Designing a nanobody against ribonuclease VapC

Our target is ribonuclease VapC from Phycisphaerae.

Target sequence: MGKGETLFLDTVALLALVNRDDELHERCERIWREHVADGSRFITSEWVLGEFLGGASRRPLREAACRIVDRLARSERTAIVPASHERWIAAYELFRSRSDKEWSFVDCGSILVCQELGVGQVFTRDRHFVQAGLRVLIE

Starting nanobody, numbered sequentially along the chain: EVKLVESGGGLVQPGGSLRLSCAASGSTSRLYVMGWYRQTPGKQRDLVADIFAYDIRFYGDSVKGRFTISRDNTKNTVYLQMNSLKPEDTAVYYCYGKVSKSPDYWGQGTQVTVSS

Here is the predicted structure of the unmutated complex.
Amino acid sequence: MGKGETLFLDTVALLALVNRDDELHERCERIWREHVADGSRFITSEWVLGEFLGGASRRPLREAACRIVDRLARSERTAIVPASHERWIAAYELFRSRSDKEWSFVDCGSILVCQELGVGQVFTRDRHFVQAGLRVLIE
Amino acid sequence: EVKLVESGGGLVQPGGSLRLSCAASGSTSRLYVMGWYRQTPGKQRDLVADIFAYDIRFYGDSVKGRFTISRDNTKNTVYLQMNSLKPEDTAVYYCYGKVSKSPDYWGQGTQVTVSS
């Protein structure tokens, strides 16, 4: 077993992975394969998966998105943080208090999960995570 | 600062069981992850198991189904229940802990030897 990292999966990466025509698809596939080969573990949240499924709800992506979610749920290298009312309250307070930022509500939730779990890297291109002190894997 | 102390190692026959403990003391309120790595001479440390908040647990491939990690949050202690031990499980087992923005903390290690 090699040395792996723990990474947070964001919606941007999931949308790129599900859609072969996404401009980031091949790049995200390469990043994914490299981290799997290195023994990395992935964490995401029910909110991110909800956002992902929302963005992939039309044909032809709908079935592929379900396959990705099912694979993540079965994978021994992936964990899905359940939704909780406590995190909803904390995310809303973060959203409300950082009127100087354009972080989405889901971004706020993801930032809190990363803080709670000590995860410093996010599989995304979204610079909002950089503003929150996290490293992003795309670009 | 965080200090990690392992206990429970020893000699056991193949097929046997051991339970390792790792107690954390010091500034433990920000200890996000605790777990176990193991090392044989001349090799890198390999993940055995770790545990995050929300009972999120990860296991190394070679120990899945035989080892179980658990945590007692009231004592800041993690446990590794090791069942069906094999000679290839022989190693020094290190407790580790992660706190934000710090290098990982490591215990001194406890020897586990599986042999007839």

Every structure and binding effect we discuss is computed, and none is measured.

We begin with K101Y, in the binder's CDR3, where Lys101 has no lasting contact with the target. The predicted outcome is a loss of binding. The mutant has no reliable pose, so contacts cannot tell us why, and the starting design remains the incumbent.

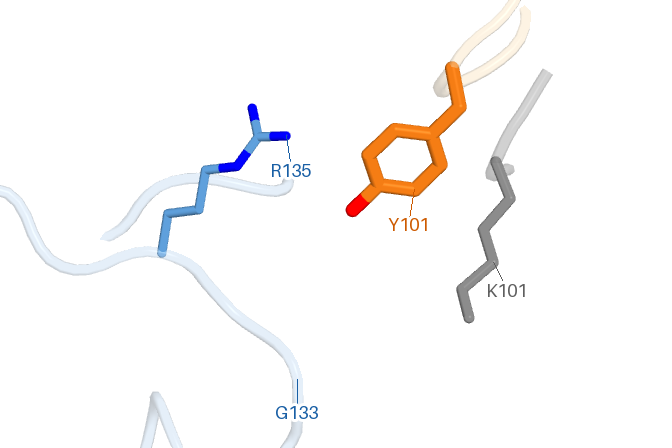
K101Y near target Gly133 and Arg135, with the old side chain gray, the new one orange and target residues blue. These views use one predicted model apiece and draw its polar contacts as dashes; only those that persist from model to model count as bonds in the text.

Next come D50W, F52I and Y59R, all in CDR2. Binder Asp50 forms a salt bridge with target Arg41, Phe52 rests against target Thr6 and Leu117, and Tyr59 makes no steady contact. For this mutant, predicted binding strength shrinks sharply. Its placement is uncertain, but tryptophan cannot supply aspartate's charge, which may be part of the cost.

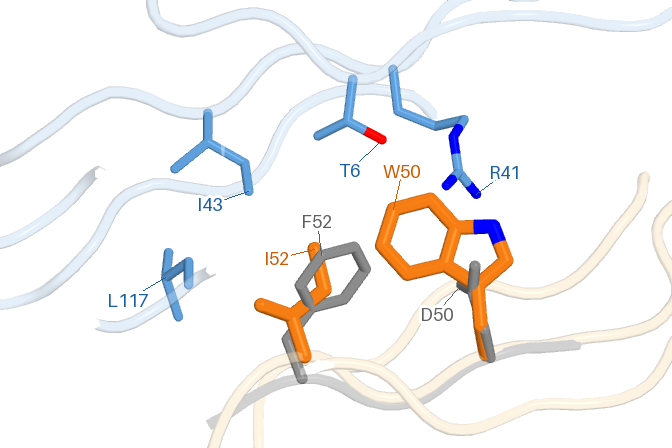
F52I and D50W laid onto the earlier pose, with target Thr6, Arg41, Ile43 and Leu117.

Now take Y32H, V33I and I56N. In CDR1, Tyr32 lies against target Glu116, Leu117 and Gly118, and Val33 grazes that same leucine. In CDR2, Ile56 covers target Ala79. The mutant's modeled grip is far looser than before, with no dependable pose. A polar asparagine may suit the alanine poorly, though we cannot separate the replacements.

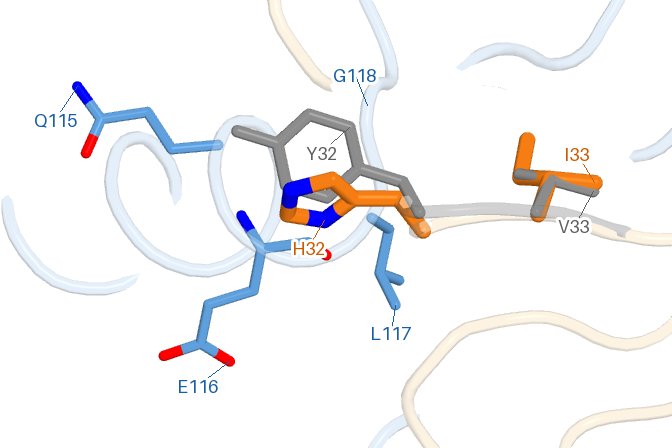
Y32H and V33I laid onto the earlier pose, beside target Gln115 through Gly118.

The next mutant combines Y32Q, F58V and K98A. Besides Tyr32, it replaces CDR2's Phe58, which lies across target Arg41, Arg77 and Thr78, and CDR3's Lys98, which brushes target Gly118. Modeling suggests that this combination loosens binding relative to the incumbent. No clear pose emerges, but shrinking two contacting aromatic rings plausibly sacrifices packing.

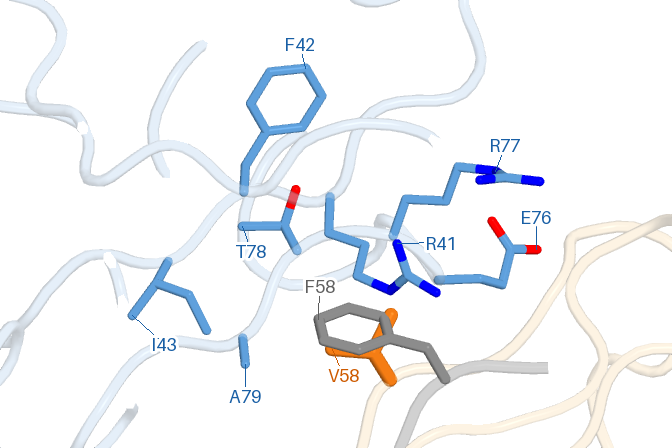
F58V with target Arg41, Ile43, Arg77 and Thr78.

Let's talk about A53I, at a CDR2 alanine that only skims target Leu117. It is predicted to hurt binding. The mutant cannot be placed with confidence, so the cause stays open.

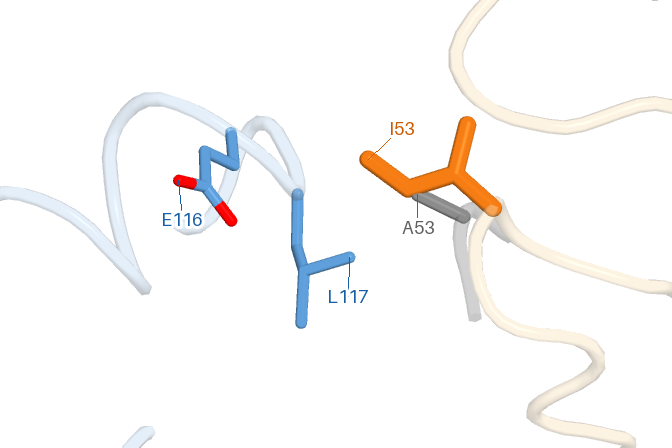
A53I beside target Glu116 and Leu117.

We stay in CDR2 for Y54R, I56Y and F58D. Tyr54 presses against target Val81 and Leu117 and hydrogen bonds to target Arg87 and Glu116. Ile56 covers target Ala79, and Phe58 meets target Arg41, Arg77 and Thr78. Binding is expected to fall far below the incumbent's, and the pose is unresolved. Putting charges where two rings provided nonpolar packing is a plausible cause.

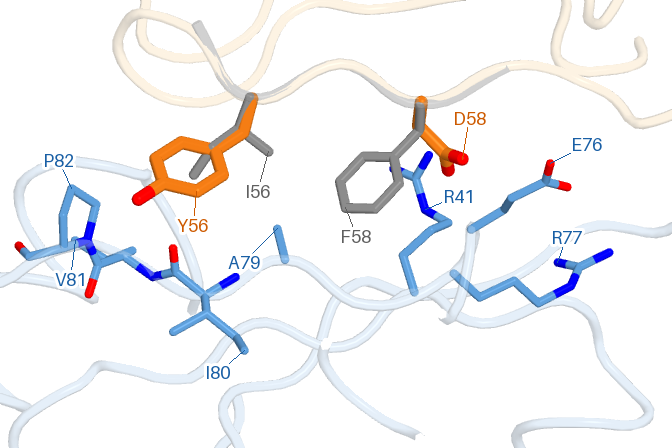
F58D and I56Y laid onto the earlier pose, with target Arg41, Arg77, Ala79 and Val81.

Consider Y32N, Y54I and S100G. These replace the CDR1 tyrosine on target Glu116 through Gly118, the CDR2 tyrosine on target Val81 and Leu117, and a CDR3 serine without steady contacts. The predicted outcome is a gain in binding, and this mutant becomes the incumbent.

Binder Asn32 hydrogen bonds to the backbone of target Glu116 while still touching Leu117 and Gly118. A target helix ends here, and a short amide may be well suited to its exposed backbone. Binder Ile54 keeps the Val81 contact without the tyrosine's hydrogen bonds, and Gly100 stays unengaged. The credit belongs to the set.

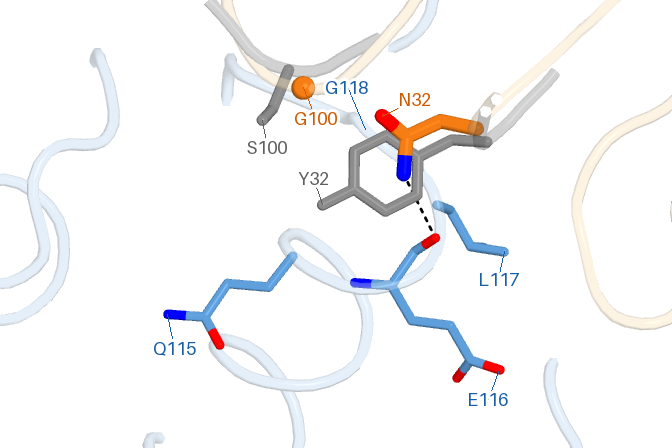
Y32N and S100G with target Gln115, Glu116, Leu117 and Gly118.

On that design we try D50S, F52G and D104G. Asp50 pairs with target Arg41, Phe52 sits on target Leu117, and CDR3's Asp104 has no regular partner. For this mutant, computed binding strength drops steeply, and no trustworthy pose remains. Removing both a salt bridge and a hydrophobic ring probably leaves CDR2 too little to hold with.

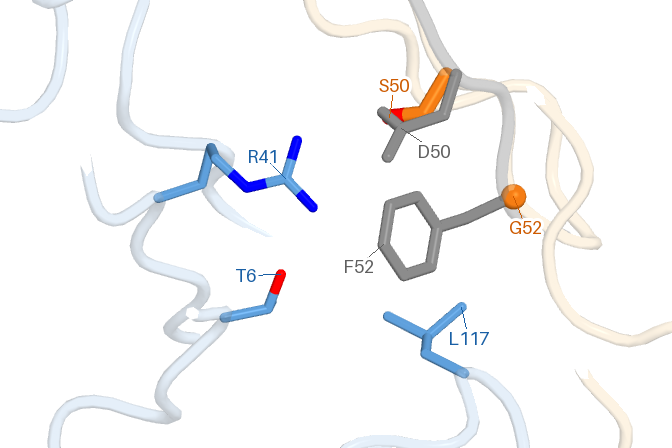
F52G and D50S laid onto the earlier pose, with target Thr6, Arg41 and Leu117.

Next is N32V, replacing the asparagine that bonds to the backbone of target Glu116. The mutant's predicted grip is much looser than before. We have no firm pose, but valine is similar in size and its side chain cannot hydrogen bond, which suggests that the amide matters.

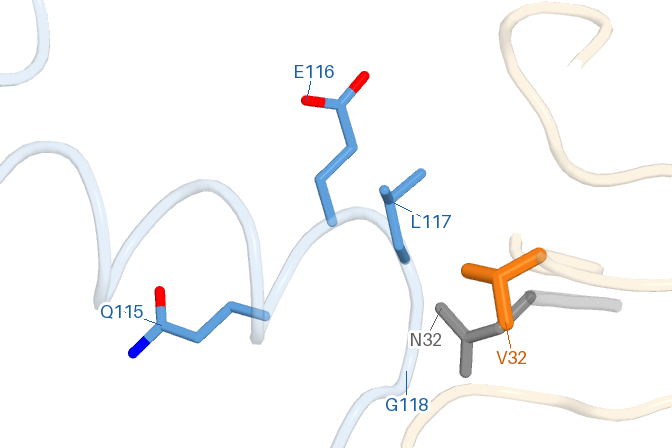
N32V beside target Gln115 through Gly118.

With Y96E we change a CDR3 tyrosine that lightly touches target Arg41. The modeled complex suggests that this loosens binding, so the incumbent stays. Yet binder Glu96 and Asp104 both form salt bridges with target Lys3, while Phe52 gains target Ile43 and Ile54 gains target Leu117. These contacts do not explain the loss, and they remind us that extra salt bridges need not improve a design.

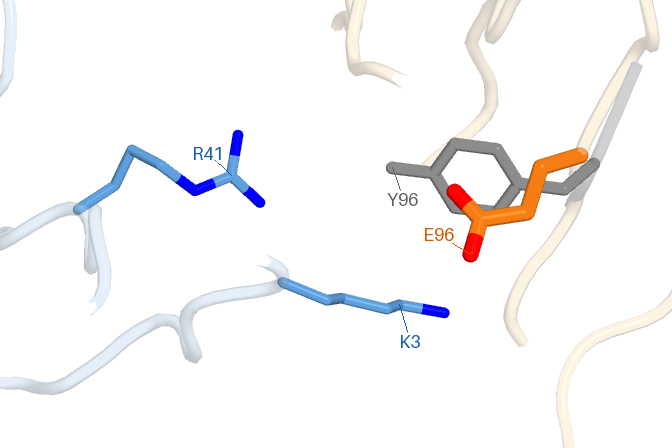
Y96E with target Lys3 and Arg41.

Let's talk about F58Y, which adds a hydroxyl to the ring lying on target Arg41, Arg77 and Thr78. It is predicted to hurt binding badly, and the pose becomes uncertain. The site may offer neither room nor a partner for that polar tip.

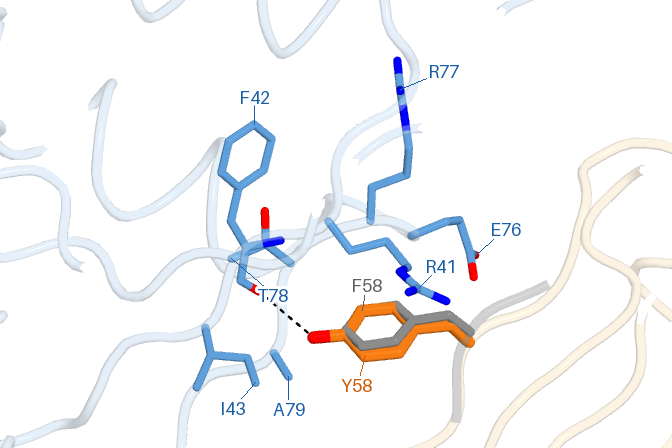
F58Y with target Arg41, Ile43, Glu76, Arg77 and Thr78.

Then come F52M, I56F and F58P, replacing the binder's contacts with target Leu117, Ala79 and the Arg77 patch, respectively. Binding is expected to decrease greatly relative to the incumbent, with no credible pose. All three new residues are nonpolar, so shape probably matters here, and proline may also distort the binder's strand.

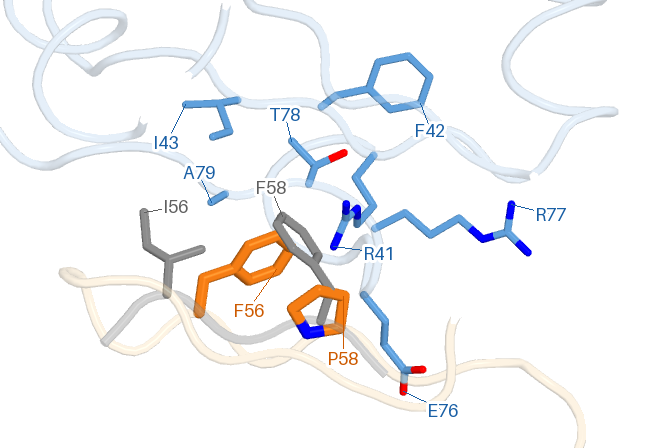
F58P and I56F with target Arg41, Ile43, Arg77, Thr78 and Ala79.

We return to K101Y, now on the design carrying Asn32, Ile54 and Gly100. Lys101 still has no lasting target contact. The predicted outcome is a gain in binding, and we have a new incumbent.

Binder Tyr101 settles against target Gln115, Gly118, Val119, Gly120 and Leu134. A flat ring likely suits this surface, where glycines leave the backbone accessible. The same replacement fared worse in the starting design, so its value depends on the earlier changes. Perhaps the adjacent Gly100 lets the loop bring the ring into place.

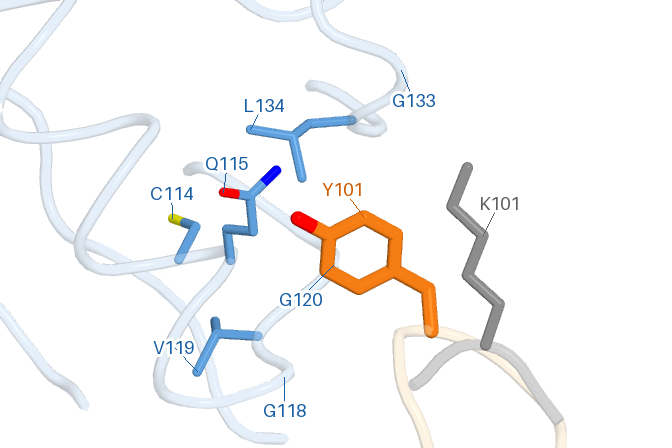
K101Y with target Gln115, Gly118, Val119, Gly120 and Leu134.

Now take F52H, A53V and G100A. In the incumbent, Phe52 contacts target Thr6 and Leu117, Ala53 skims target Glu116 and Leu117, and Gly100 brushes target Gly118. For this mutant, predicted binding strength shrinks dramatically, and its position on the target is unclear. A more polar ring at 52 or a stiffer loop at 100 could each contribute.

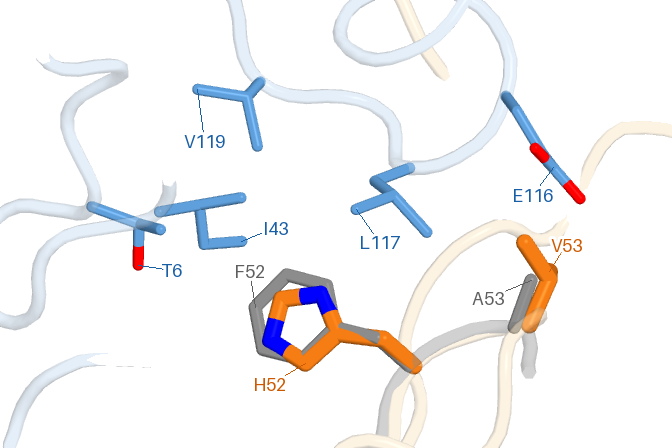
F52H and A53V laid onto the earlier pose, with target Thr6, Ile43, Glu116 and Leu117.

The replacement D104R reverses a CDR3 charge that has no steady partner on the target. The mutant's computed grip is looser than the incumbent's. Arg104 finds no partner either, and the binder adopts a different pose, so any effect is probably indirect.

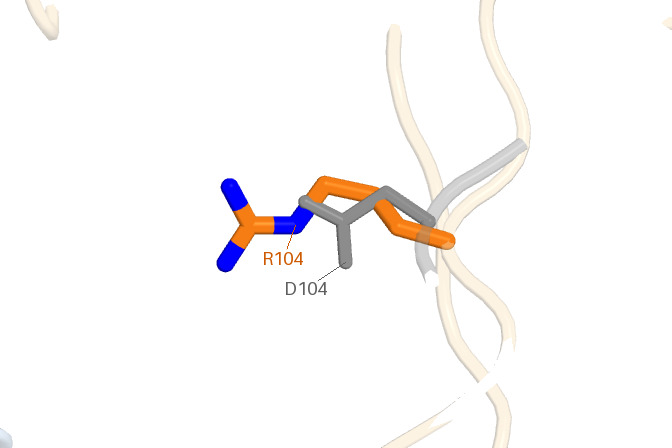
D104R with the old binder laid onto the new pose and no target residue close enough to draw.

Consider T28D, A53I and P103L. Thr28 in CDR1 and Pro103 in CDR3 make no steady contacts, and Ala53 just reaches target Glu116 and Leu117. The modeled complex suggests that this set tightens binding greatly, and we carry it forward.

Binder Ile53 now leans on target Glu116, while Asp28 and Leu103 remain unengaged. Binder Lys98 gains a hydrogen bond to the backbone of target Gly118, Phe52 trades target Thr6 for Ile43, and Leu47 loses its contact with target Arg41. The interface may have settled into a closer fit. Since A53I alone was predicted to weaken the starting design, we cannot assign it the gain.

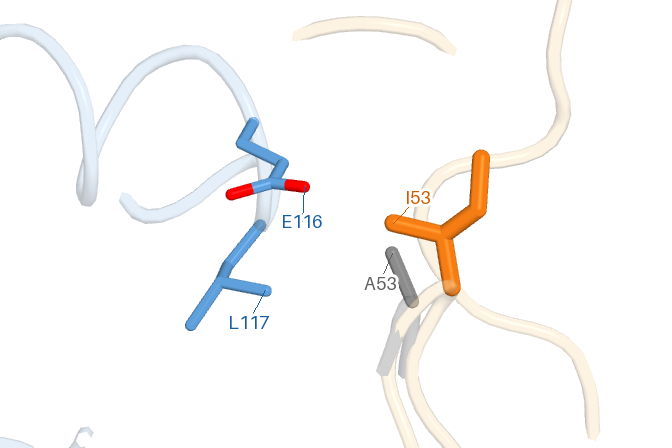
A53I against target Glu116 and Leu117.

That mutant is the best overall, with a confidently modeled interface and far better predicted binding than the start. It carries T28D, Y32N, A53I, Y54I, S100G, K101Y and P103L.

Final sequence: EVKLVESGGGLVQPGGSLRLSCAASGSDSRLNVMGWYRQTPGKQRDLVADIFIIDIRFYGDSVKGRFTISRDNTKNTVYLQMNSLKPEDTAVYYCYGKVGYSLDYWGQGTQVTVSS

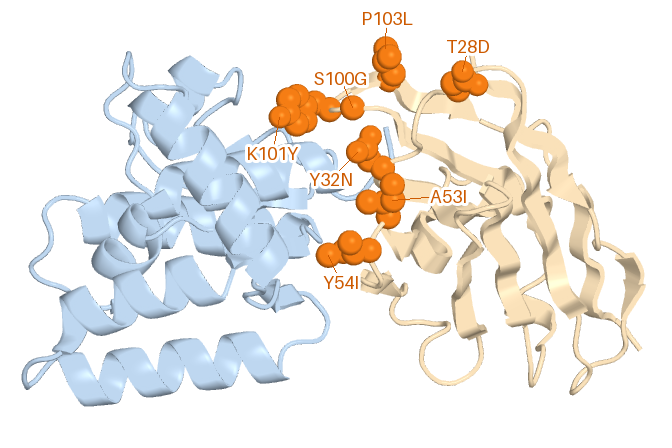
The final complex, with the target pale blue, the binder pale orange and side chains that differ from the start as orange spheres.

So what does this target want? Around its helix end and following loop, the predictions favor a small hydrogen-bonding side chain, Asn32, for the backbone of target Gln115 and Glu116. Nearby, Lys98 bonds to the backbone of target Gly118, and an aromatic Tyr101 covers target Gly118 through Gly120 and Leu134.

In CDR2 they favor nonpolar packing: Phe52 on target Ile43 and Leu117, isoleucines at 53, 54 and 56 on target Glu116, Val81 and Ala79, and Phe58 across target Arg41, Arg77 and Thr78. Complementary charges complete the interface, with Asp50 meeting target Arg41 and framework Lys64 meeting target Glu76, although Lys64 was never varied.

The predictions argue against valine at 32, even one extra hydroxyl at 58, glutamate at 96 and arginine at 104. They also disfavor replacing Asp50, Phe52 or Ile56, though those were only changed in groups. And they favor judging each replacement in context, because Tyr101 and Ile53 appear in better designs only alongside other changes.